A minibinder against a DUF7684 domain-containing protein

The target was a DUF7684 domain-containing protein from Rhodobacterales, possibly a single domain of it. Its site spanned helices, strands and loops, mixing acidic side chains with aromatic and other hydrophobic ones.

Target sequence: MFKYVHLPEDTPISIPTEMTEFKCLVLIEREISNDYRNEVSAALVAAGCLYAVAWGLDCSMWDDAVDWAFLEHYNYGEQPEDRFVMTTWHDNETLEETVVFAKNCTKYSDVKLENILILDFTQQERCDFIEKLYSSR

Starting binder, 82 residues: NKEKFEKILAMLKIAKREWQHGNPEEVKEKLREVIEEVKGDPEIAEIVEKLLEIIDKDDFSDMHKLQKLLLMLMSKKIKEMQ

Co-folded model of the target and the binder:
């Protein structure tokens, strides 16, 4: 499953229940508040995101936010040994290089991670462009 | 001890970044630096065997063990803040 979400504004995200055992590509080309980043990260973890790949403005803070959201979600009980979240940030790479990483380098144990959610924090919608990059590699 | 956890977490995140860039020798070097930082500290010395296992395997196609260590250390830091 390939799902692209254009986020020109800080709207709450809604992740379909059929999006399971998925990876997320987080593309950041506008400023994002700490509160909104934490809200999105919590929603990703709650939906069962297994691998988050961040690129763009302050992308290392997104890597941190997802890690902390995972711990918050599970730190009151037993953490799943085989379902912890993987996180990466790509602060010195092109968008194309990061899309290639998200497709080909996001390995997860015995899970194929064929389902991808793309959160695109930009002013301009670019689904066709991103989909072509992802599918061509 | 909080400051040492912060330093180790920062070093492990640098190692994760070097792995992302395909720099396995830089990953190993950073992990050896972490081992030196935890030497003689019983609260965090338990990760030395896990770090040595990562270095010895020389398998950097998958960094699940490093991410799991990062999450474990972050969890310890949260519990200290509570």
């Amino acid at each position: 499953m390939f799902k692209y979400v254009h986020l020109p504004e800080d709207t709450p995200i809604s992740i379909p229940t059929e999006m399971t055992e998925f990876k997320c590509l987080v593309l950041i080309e506008r400023e994002i508040s700490n509160d909104y980043r934490n809200e999105v990260s919590a929603a990703l973890v709650a939906a069962g995101c297994l691998y988050a790949v961040a690129w763009g403005l302050d992308c290392s803070m997104w890597d941190d936010a997802v890690d902390w959201a995972f711990l918050e979600h599970y730190n009151y009980g037993e953490q799943p040994e085989d379902r912890f979240v993987m996180t990466t940030w790509h602060d010195n790479e092109t968008l194309e290089e990061t899309v290639v990483f998200a497709k080909n380098c996001t390995k997860y144990s015995d899970v194929k991670l064929e389902n991808i959610l793309i959160l695109d924090f930009t002013q301009q919608e670019r689904c066709d462009f991103i989909e072509k990059l992802y599918s061509s590699r | 001890n909080k400051e040492k956890f912060e330093k180790i977490l920062a070093m492990l995140k640098i190692a994760k970044r070097e792995w992302q860039h395909g720099n396995p020798e830089e990953v190993k070097e950073k992990l050896r630096e972490v081992i030196e930082e935890v030497k003689g500290d019983p609260e965090i010395a338990e990760i030395v065997e896990k770090l040595l296992e990562i270095i010895d395997k020389d398998d950097f196609s998958d960094m699940h063990k490093l991410q799991k260590l990062l999450l474990m250390l972050m969890s310890k830091k949260i519990k200290e803040m509570q």

Every structure here was predicted, and every judgment of binding was computed from the modelled interface rather than measured.

Binder helix 1 lay against target T87, T88 and W89, flanked by the acids D63, D64, D91 and E93. Binder helix 4 covered target W68, F70, L71, F84 and M86. Each variant was made from the current lead, initially the starting design, and all replacements were in the binder.

1. K68→R replaced a helix 4 lysine that formed a salt bridge with target E81 and rested on F84. The change was predicted to be harmless but offered no gain, and was not kept. Arginine made the same contacts, suggesting that either long, positive side chain suited this spot.

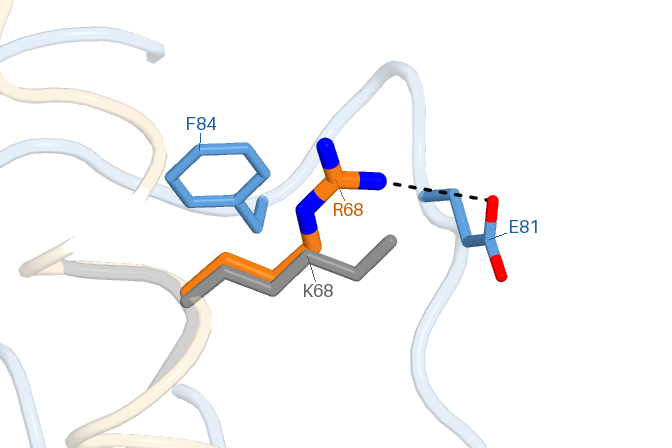
K68→R beside target E81 and F84, with the old side chain gray, the new one orange and target residues blue. In every panel, a dashed line is a polar contact in that particular model; the text follows the consensus of the predictions, so the two can differ.

2. L71→A shortened a helix 4 leucine nestled among target D67, F70, L71 and F84. The variant scored below the current lead. Alanine reached only F84, and new polar contacts elsewhere apparently could not repay the lost hydrophobic packing.

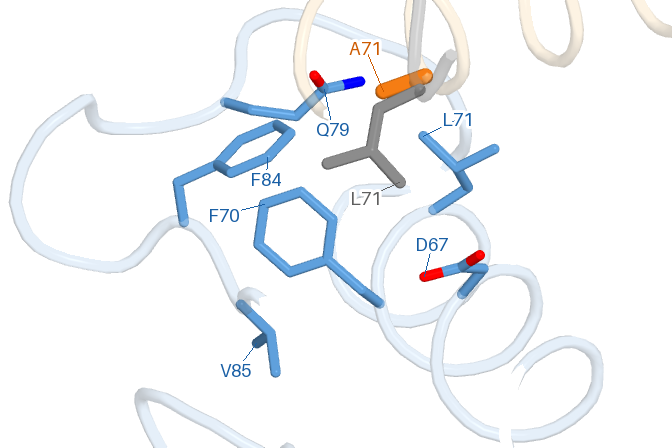
L71→A among target D67, F70, L71 and F84.

3. H21→K exchanged a helix 1 histidine that hydrogen-bonded to target E93. It was predicted to improve binding, and the variant became the current lead. Lysine held no persistent target contact, so direct contacts did not explain the gain. Longer-range attraction to the acidic surface may have contributed.

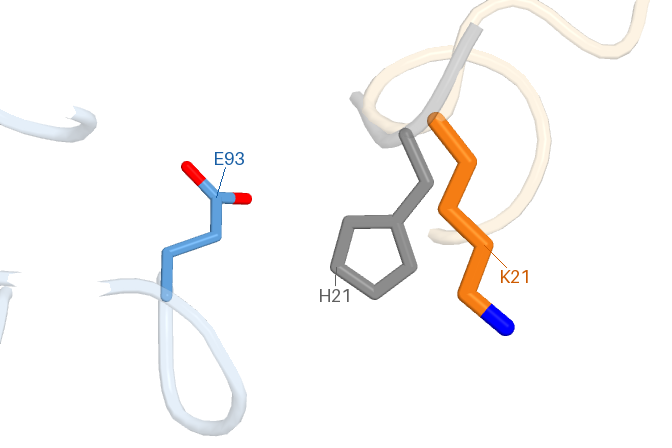
H21→K near target E93.

4. S61→D + Q67→T + L71→F altered a loop serine with no lasting target contact and two helix 4 residues. The glutamine had hydrogen-bonded to target D67, T87 and the V85 backbone, while the leucine filled the patch around F70. The variant came out far behind in the prediction. The binder shifted, threonine found no stable partner, and phenylalanine touched only target D67. Lost hydrogen bonds and an ill-fitting ring were both plausible causes.

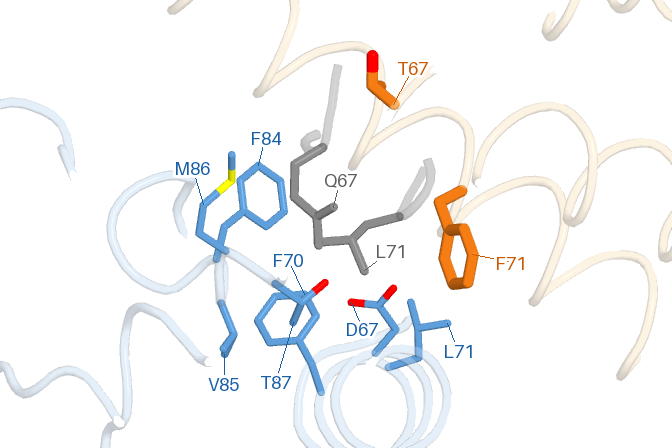
L71→F and Q67→T with target D67, F70, L71, F84 and T87.

5. K13→D reversed the charge of a helix 1 lysine that paired with target D63 and D64 and touched W89. This was predicted to destabilize the complex. Aspartate still met W89 but sat close to both acids, probably turning attraction into repulsion.

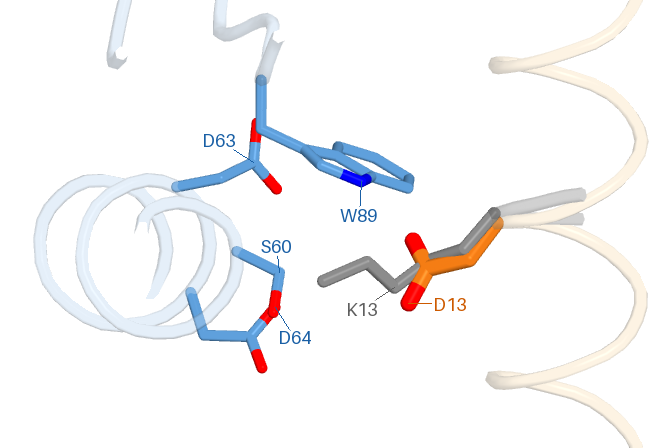
K13→D beside target D63, D64 and W89.

6. R17→F + M74→L + I78→L involved both binding helices. The helix 1 arginine had lain on target W89 and paired with D91. On helix 4, the methionine touched target D67, W68 and L71, and the isoleucine W68 and Y76. The variant scored far below the current lead. Hydrophobic contacts at these positions survived, but the D91 salt bridge, the D67 contact and nearby hydrogen bonds to Y76 disappeared. Any of these losses could have mattered.

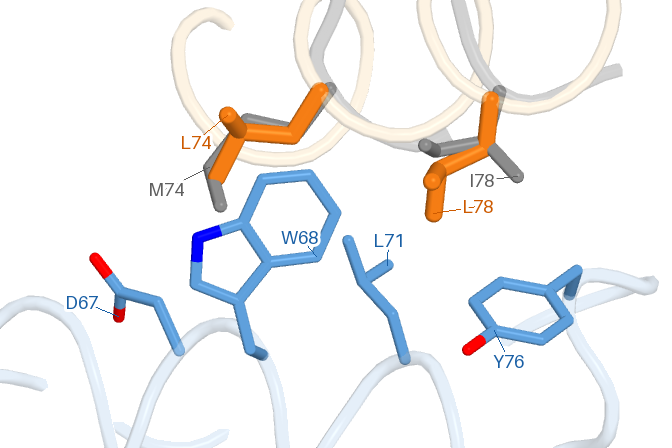
M74→L and I78→L against target D67, W68, L71 and Y76.

7. K68→M put an uncharged chain in place of the lysine contacting target E81 and F84. It was predicted to be harmful. Methionine still leaned on F84 but could not form the salt bridge. Since arginine had been tolerated, positive charge seemed the valuable feature.

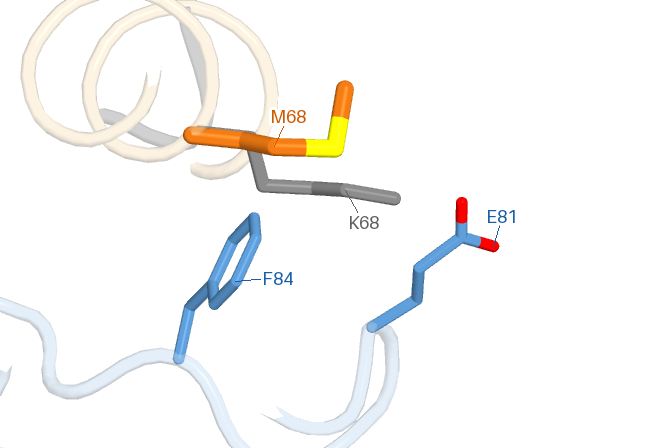
K68→M beside target E81 and F84.

8. K13→L + K16→E + R17→Y replaced the helix 1 residues that surrounded target W89 and paired with D63, D64 and D91. Binder K16 had also hydrogen-bonded to target T87. The combination was predicted to impair binding severely. The binder could not be placed reliably, leaving its contacts unknown. Removing positive charges and adding a negative one probably suited this acidic surface poorly.

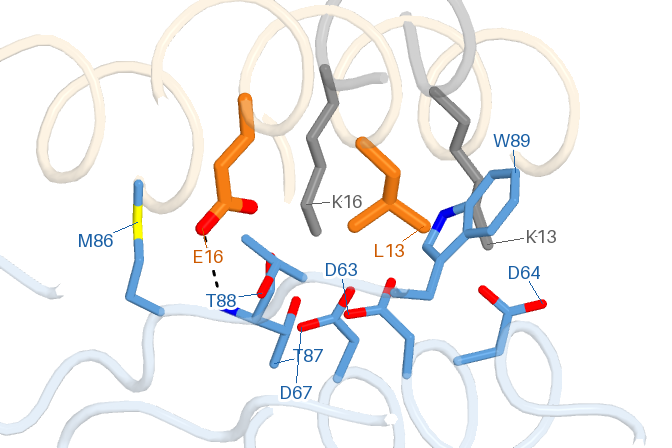
K16→E and K13→L with target D63, D64, T87 and W89.

9. R17→H + K68→H + L71→V changed the salt-bridge partners of target D91 and E81, along with the leucine facing F70. The variant fell far behind in the prediction. Binder H17 hydrogen-bonded to target D91 and the W89 backbone, binder H68 kept only target F84, and valine retained the leucine's partners. Histidine is mostly uncharged near neutral pH, so the lost salt bridges were a likely cause, though the smaller valine may have contributed.

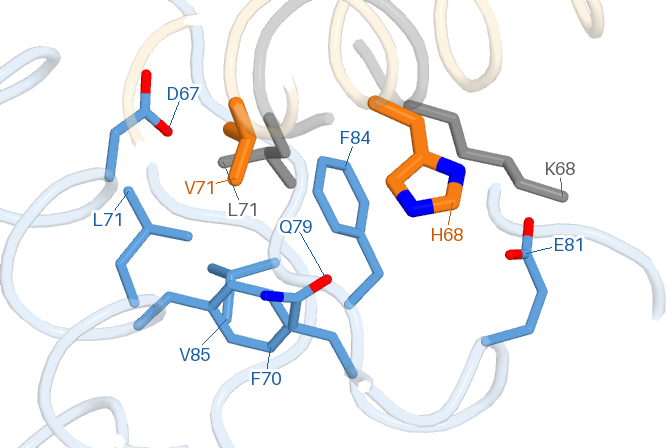
L71→V and K68→H with target F70, L71, E81 and F84.

10. K68→F + L71→N + I78→N replaced helix 4 residues facing target E81, the F70 patch, and W68 and Y76, respectively. The variant scored below the current lead. Phenylalanine lay against target Q79, E81 and F84 without a salt bridge. Binder N71 hydrogen-bonded to target Q79 instead of covering the patch, and binder N78 touched only target Y76. The polar asparagines were presumably poor matches for these hydrophobic surfaces, though their effect was not isolated.

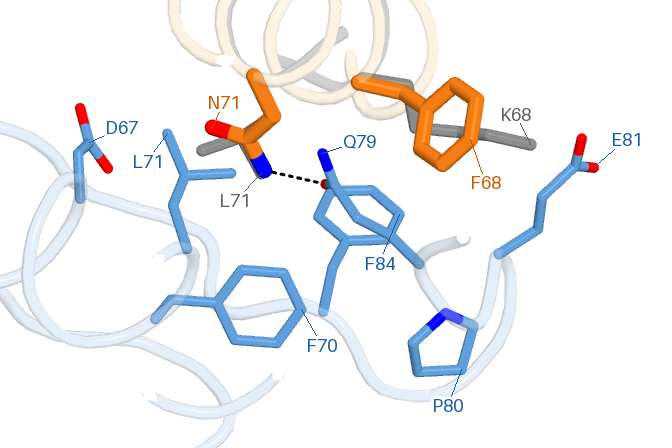
L71→N and K68→F with target F70, Q79, E81 and F84.

11. H64→L exchanged a helix 4 histidine that touched target F84, M86 and Y108 and hydrogen-bonded to S109 and the K107 backbone. The variant scored about level with the current lead and was not adopted. Leucine kept only Y108, while binder W19 gained contact with target M86 and T88, perhaps in compensation.

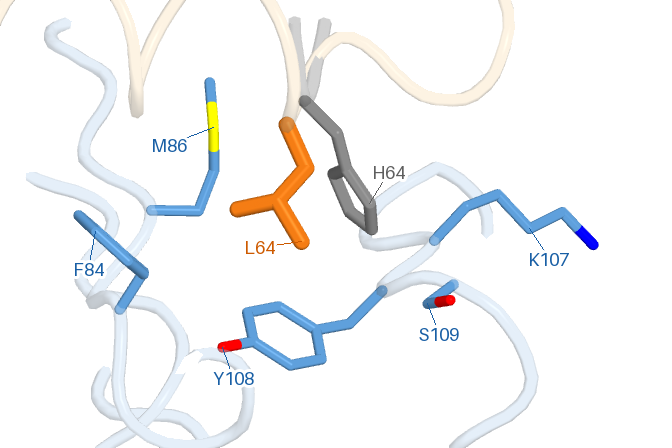
H64→L among target F84, M86, K107, Y108 and S109.

12. K16→R + Q20→Y + Q67→M altered residues along the target strand. The lysine had bonded to target D63 and T87, the helix 1 glutamine to the W89 backbone, and the helix 4 glutamine to D67, V85 and T87. Together they were predicted to destabilize the complex greatly. No dependable binding arrangement emerged. Disrupted hydrogen bonding along the strand was a possible reason, but no single replacement could be blamed.

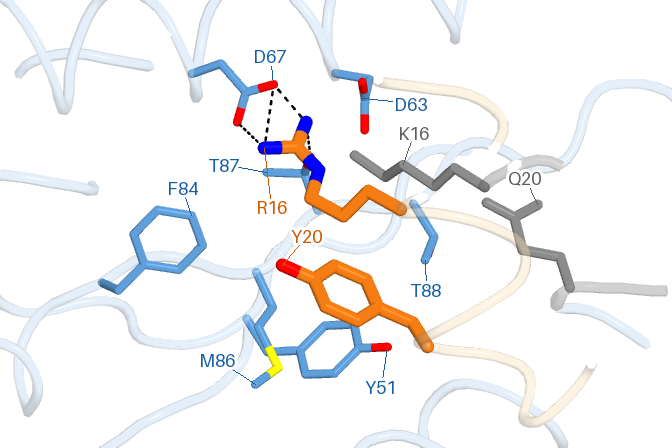
K16→R and Q20→Y with target D63, D67, T87 and T88.

13. R17→E + K68→R + S75→V changed the partners of target D91 and E81, plus a helix 4 serine hydrogen-bonded to the Y76 backbone. The variant came out behind in the prediction. Glutamate stayed on target W89 but lay near D91, arginine preserved the E81 bridge, and valine traded the hydrogen bond for contact with target L71. Because K68→R alone had been tolerated, charge repulsion or lost bonding to Y76 seemed the likelier cause.

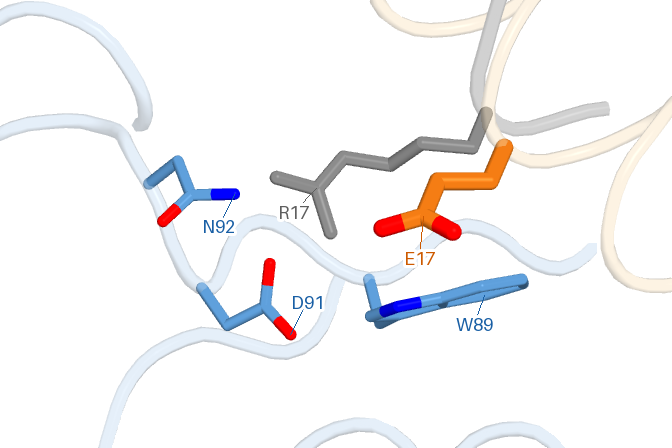
R17→E beside target W89, D91 and N92.

14. K79→E reversed the charge of a helix 4 lysine that hydrogen-bonded to the target Y76 backbone. It was predicted to impair binding. Glutamate made no lasting contact, and binder S75 also lost its bond to Y76. A carboxylate cannot donate a hydrogen bond as lysine does, which may have loosened this end of the helix.

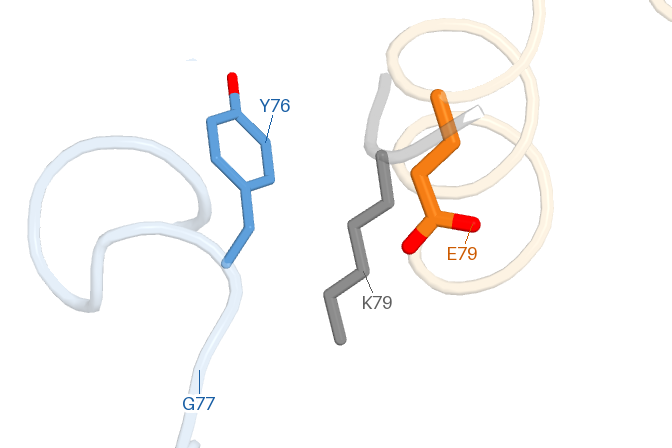
K79→E near target Y76 and G77.

15. H64→M replaced the histidine lying between target F84, M86 and the loop around Y108. The replacement was predicted to be harmless, without benefit, and the current lead stood. Methionine touched M86 and Y108, and binder W19 again gained contacts. As with leucine, the histidine's hydrogen bonds appeared dispensable.

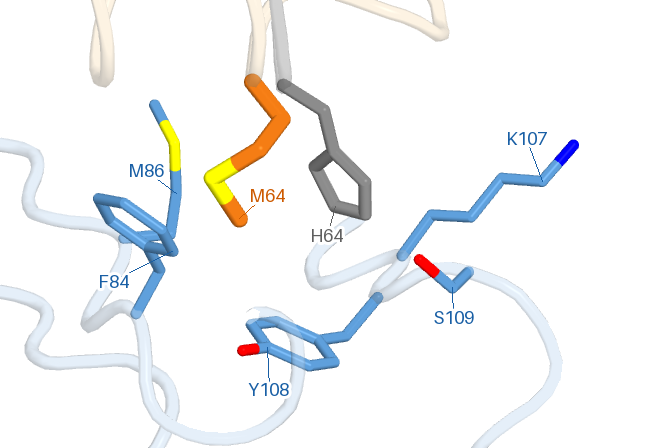
H64→M among target F84, M86, K107, Y108 and S109.

16. K79→R substituted another positive residue for the lysine bonded to the target Y76 backbone. The variant scored below the current lead. Arginine kept that bond, so local contacts did not explain the result. Farther away, binder K16 lost contact with target W89, and binder W19 with target F101. Charge alone was apparently not enough at this position.

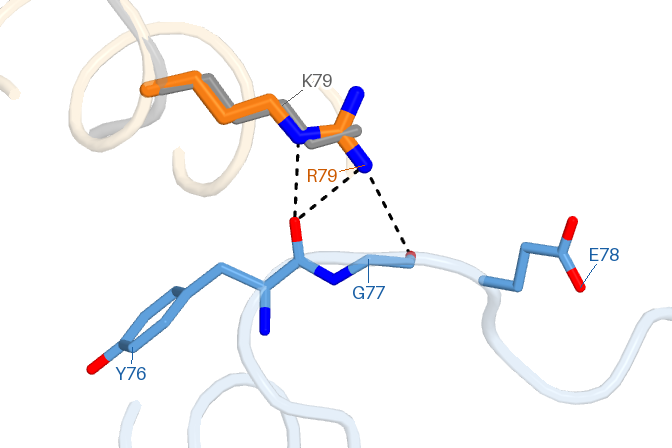
K79→R near target Y76, G77 and E78.

17. L9→I + Q20→F + S75→A changed a helix 1 leucine without a regular target partner, the glutamine that touched target T88 and bonded to the W89 backbone, and the serine bonded to Y76. The set was predicted to stabilize the complex and was carried into the current lead. Phenylalanine nestled against target T88, W89, H90 and F101, and alanine rested on Y76. Binder K21 gained salt bridges to target D91 and E93, although binder K13 lost target D63 and W89. Aromatic packing and the new bridges plausibly outweighed the losses, but no replacement was tested alone.

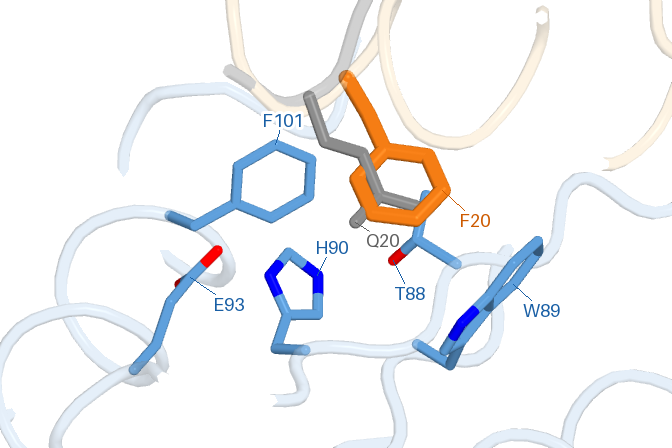
Q20→F among target T88, W89, H90, E93 and F101.

18. K13→R + K21→R + M74→L replaced the lysine paired with target D64, the lysine paired with D91 and E93, and the methionine on D67, W68 and L71. The variant scored far below the current lead. Binder R13 gained contacts, including target D63, but binder R21 kept only target D91, which binder R17 no longer bridged. Leucine again failed to reach target D67. These conservative replacements may have disturbed both the charge network and the helix 4 packing.

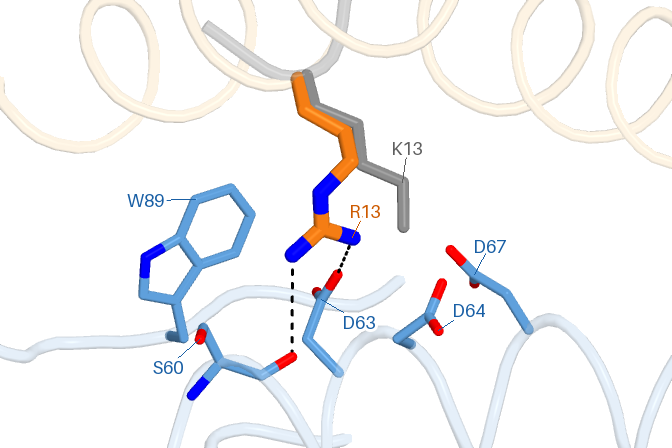
K13→R with target S60, D63, D64 and W89.

The best design was variant 17, carrying L9→I + Q20→F + H21→K + S75→A. It scored far above the starting design, and its interface was predicted with confidence.

Final sequence: NKEKFEKIIAMLKIAKREWFKGNPEEVKEKLREVIEEVKGDPEIAEIVEKLLEIIDKDDFSDMHKLQKLLLMLMAKKIKEMQ

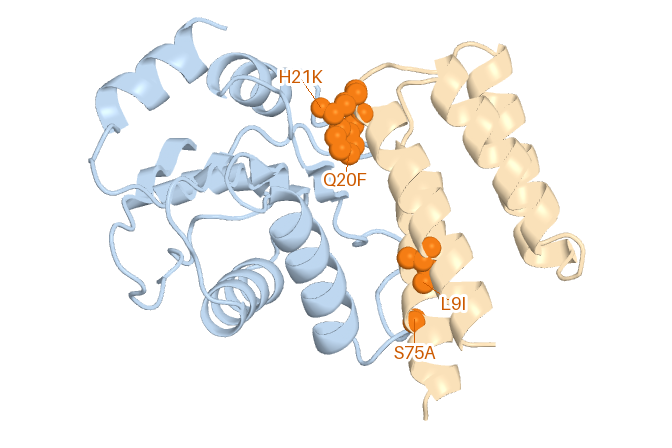
The final complex, with the target pale blue, the binder pale orange and side chains that differ from the start as orange spheres.

On helix 1, the predictions favored positive side chains facing the target's acids: binder K13 at target D64, K16 at D63 and D67, and R17 and K21 at the loop bearing D91 and E93. The best design also set an aromatic ring, binder F20, against target W89, H90 and F101, while binder K16 and Q67 hydrogen-bonded to the strand around target T87.

On helix 4, they favored leucine at binder position 71 and lysine at 79. Position 68 preferred a positive residue, although its salt bridge was absent from the final model. Binder M74 and I78 supplied hydrophobic cover for target W68, and position 64 accepted histidine, leucine or methionine. The predictions argued against placing acids opposite the target's acids or shrinking binder L71 to alanine. Replacing binder K16, R17, Q67 or M74 also looked risky, though that evidence came only from combined replacements.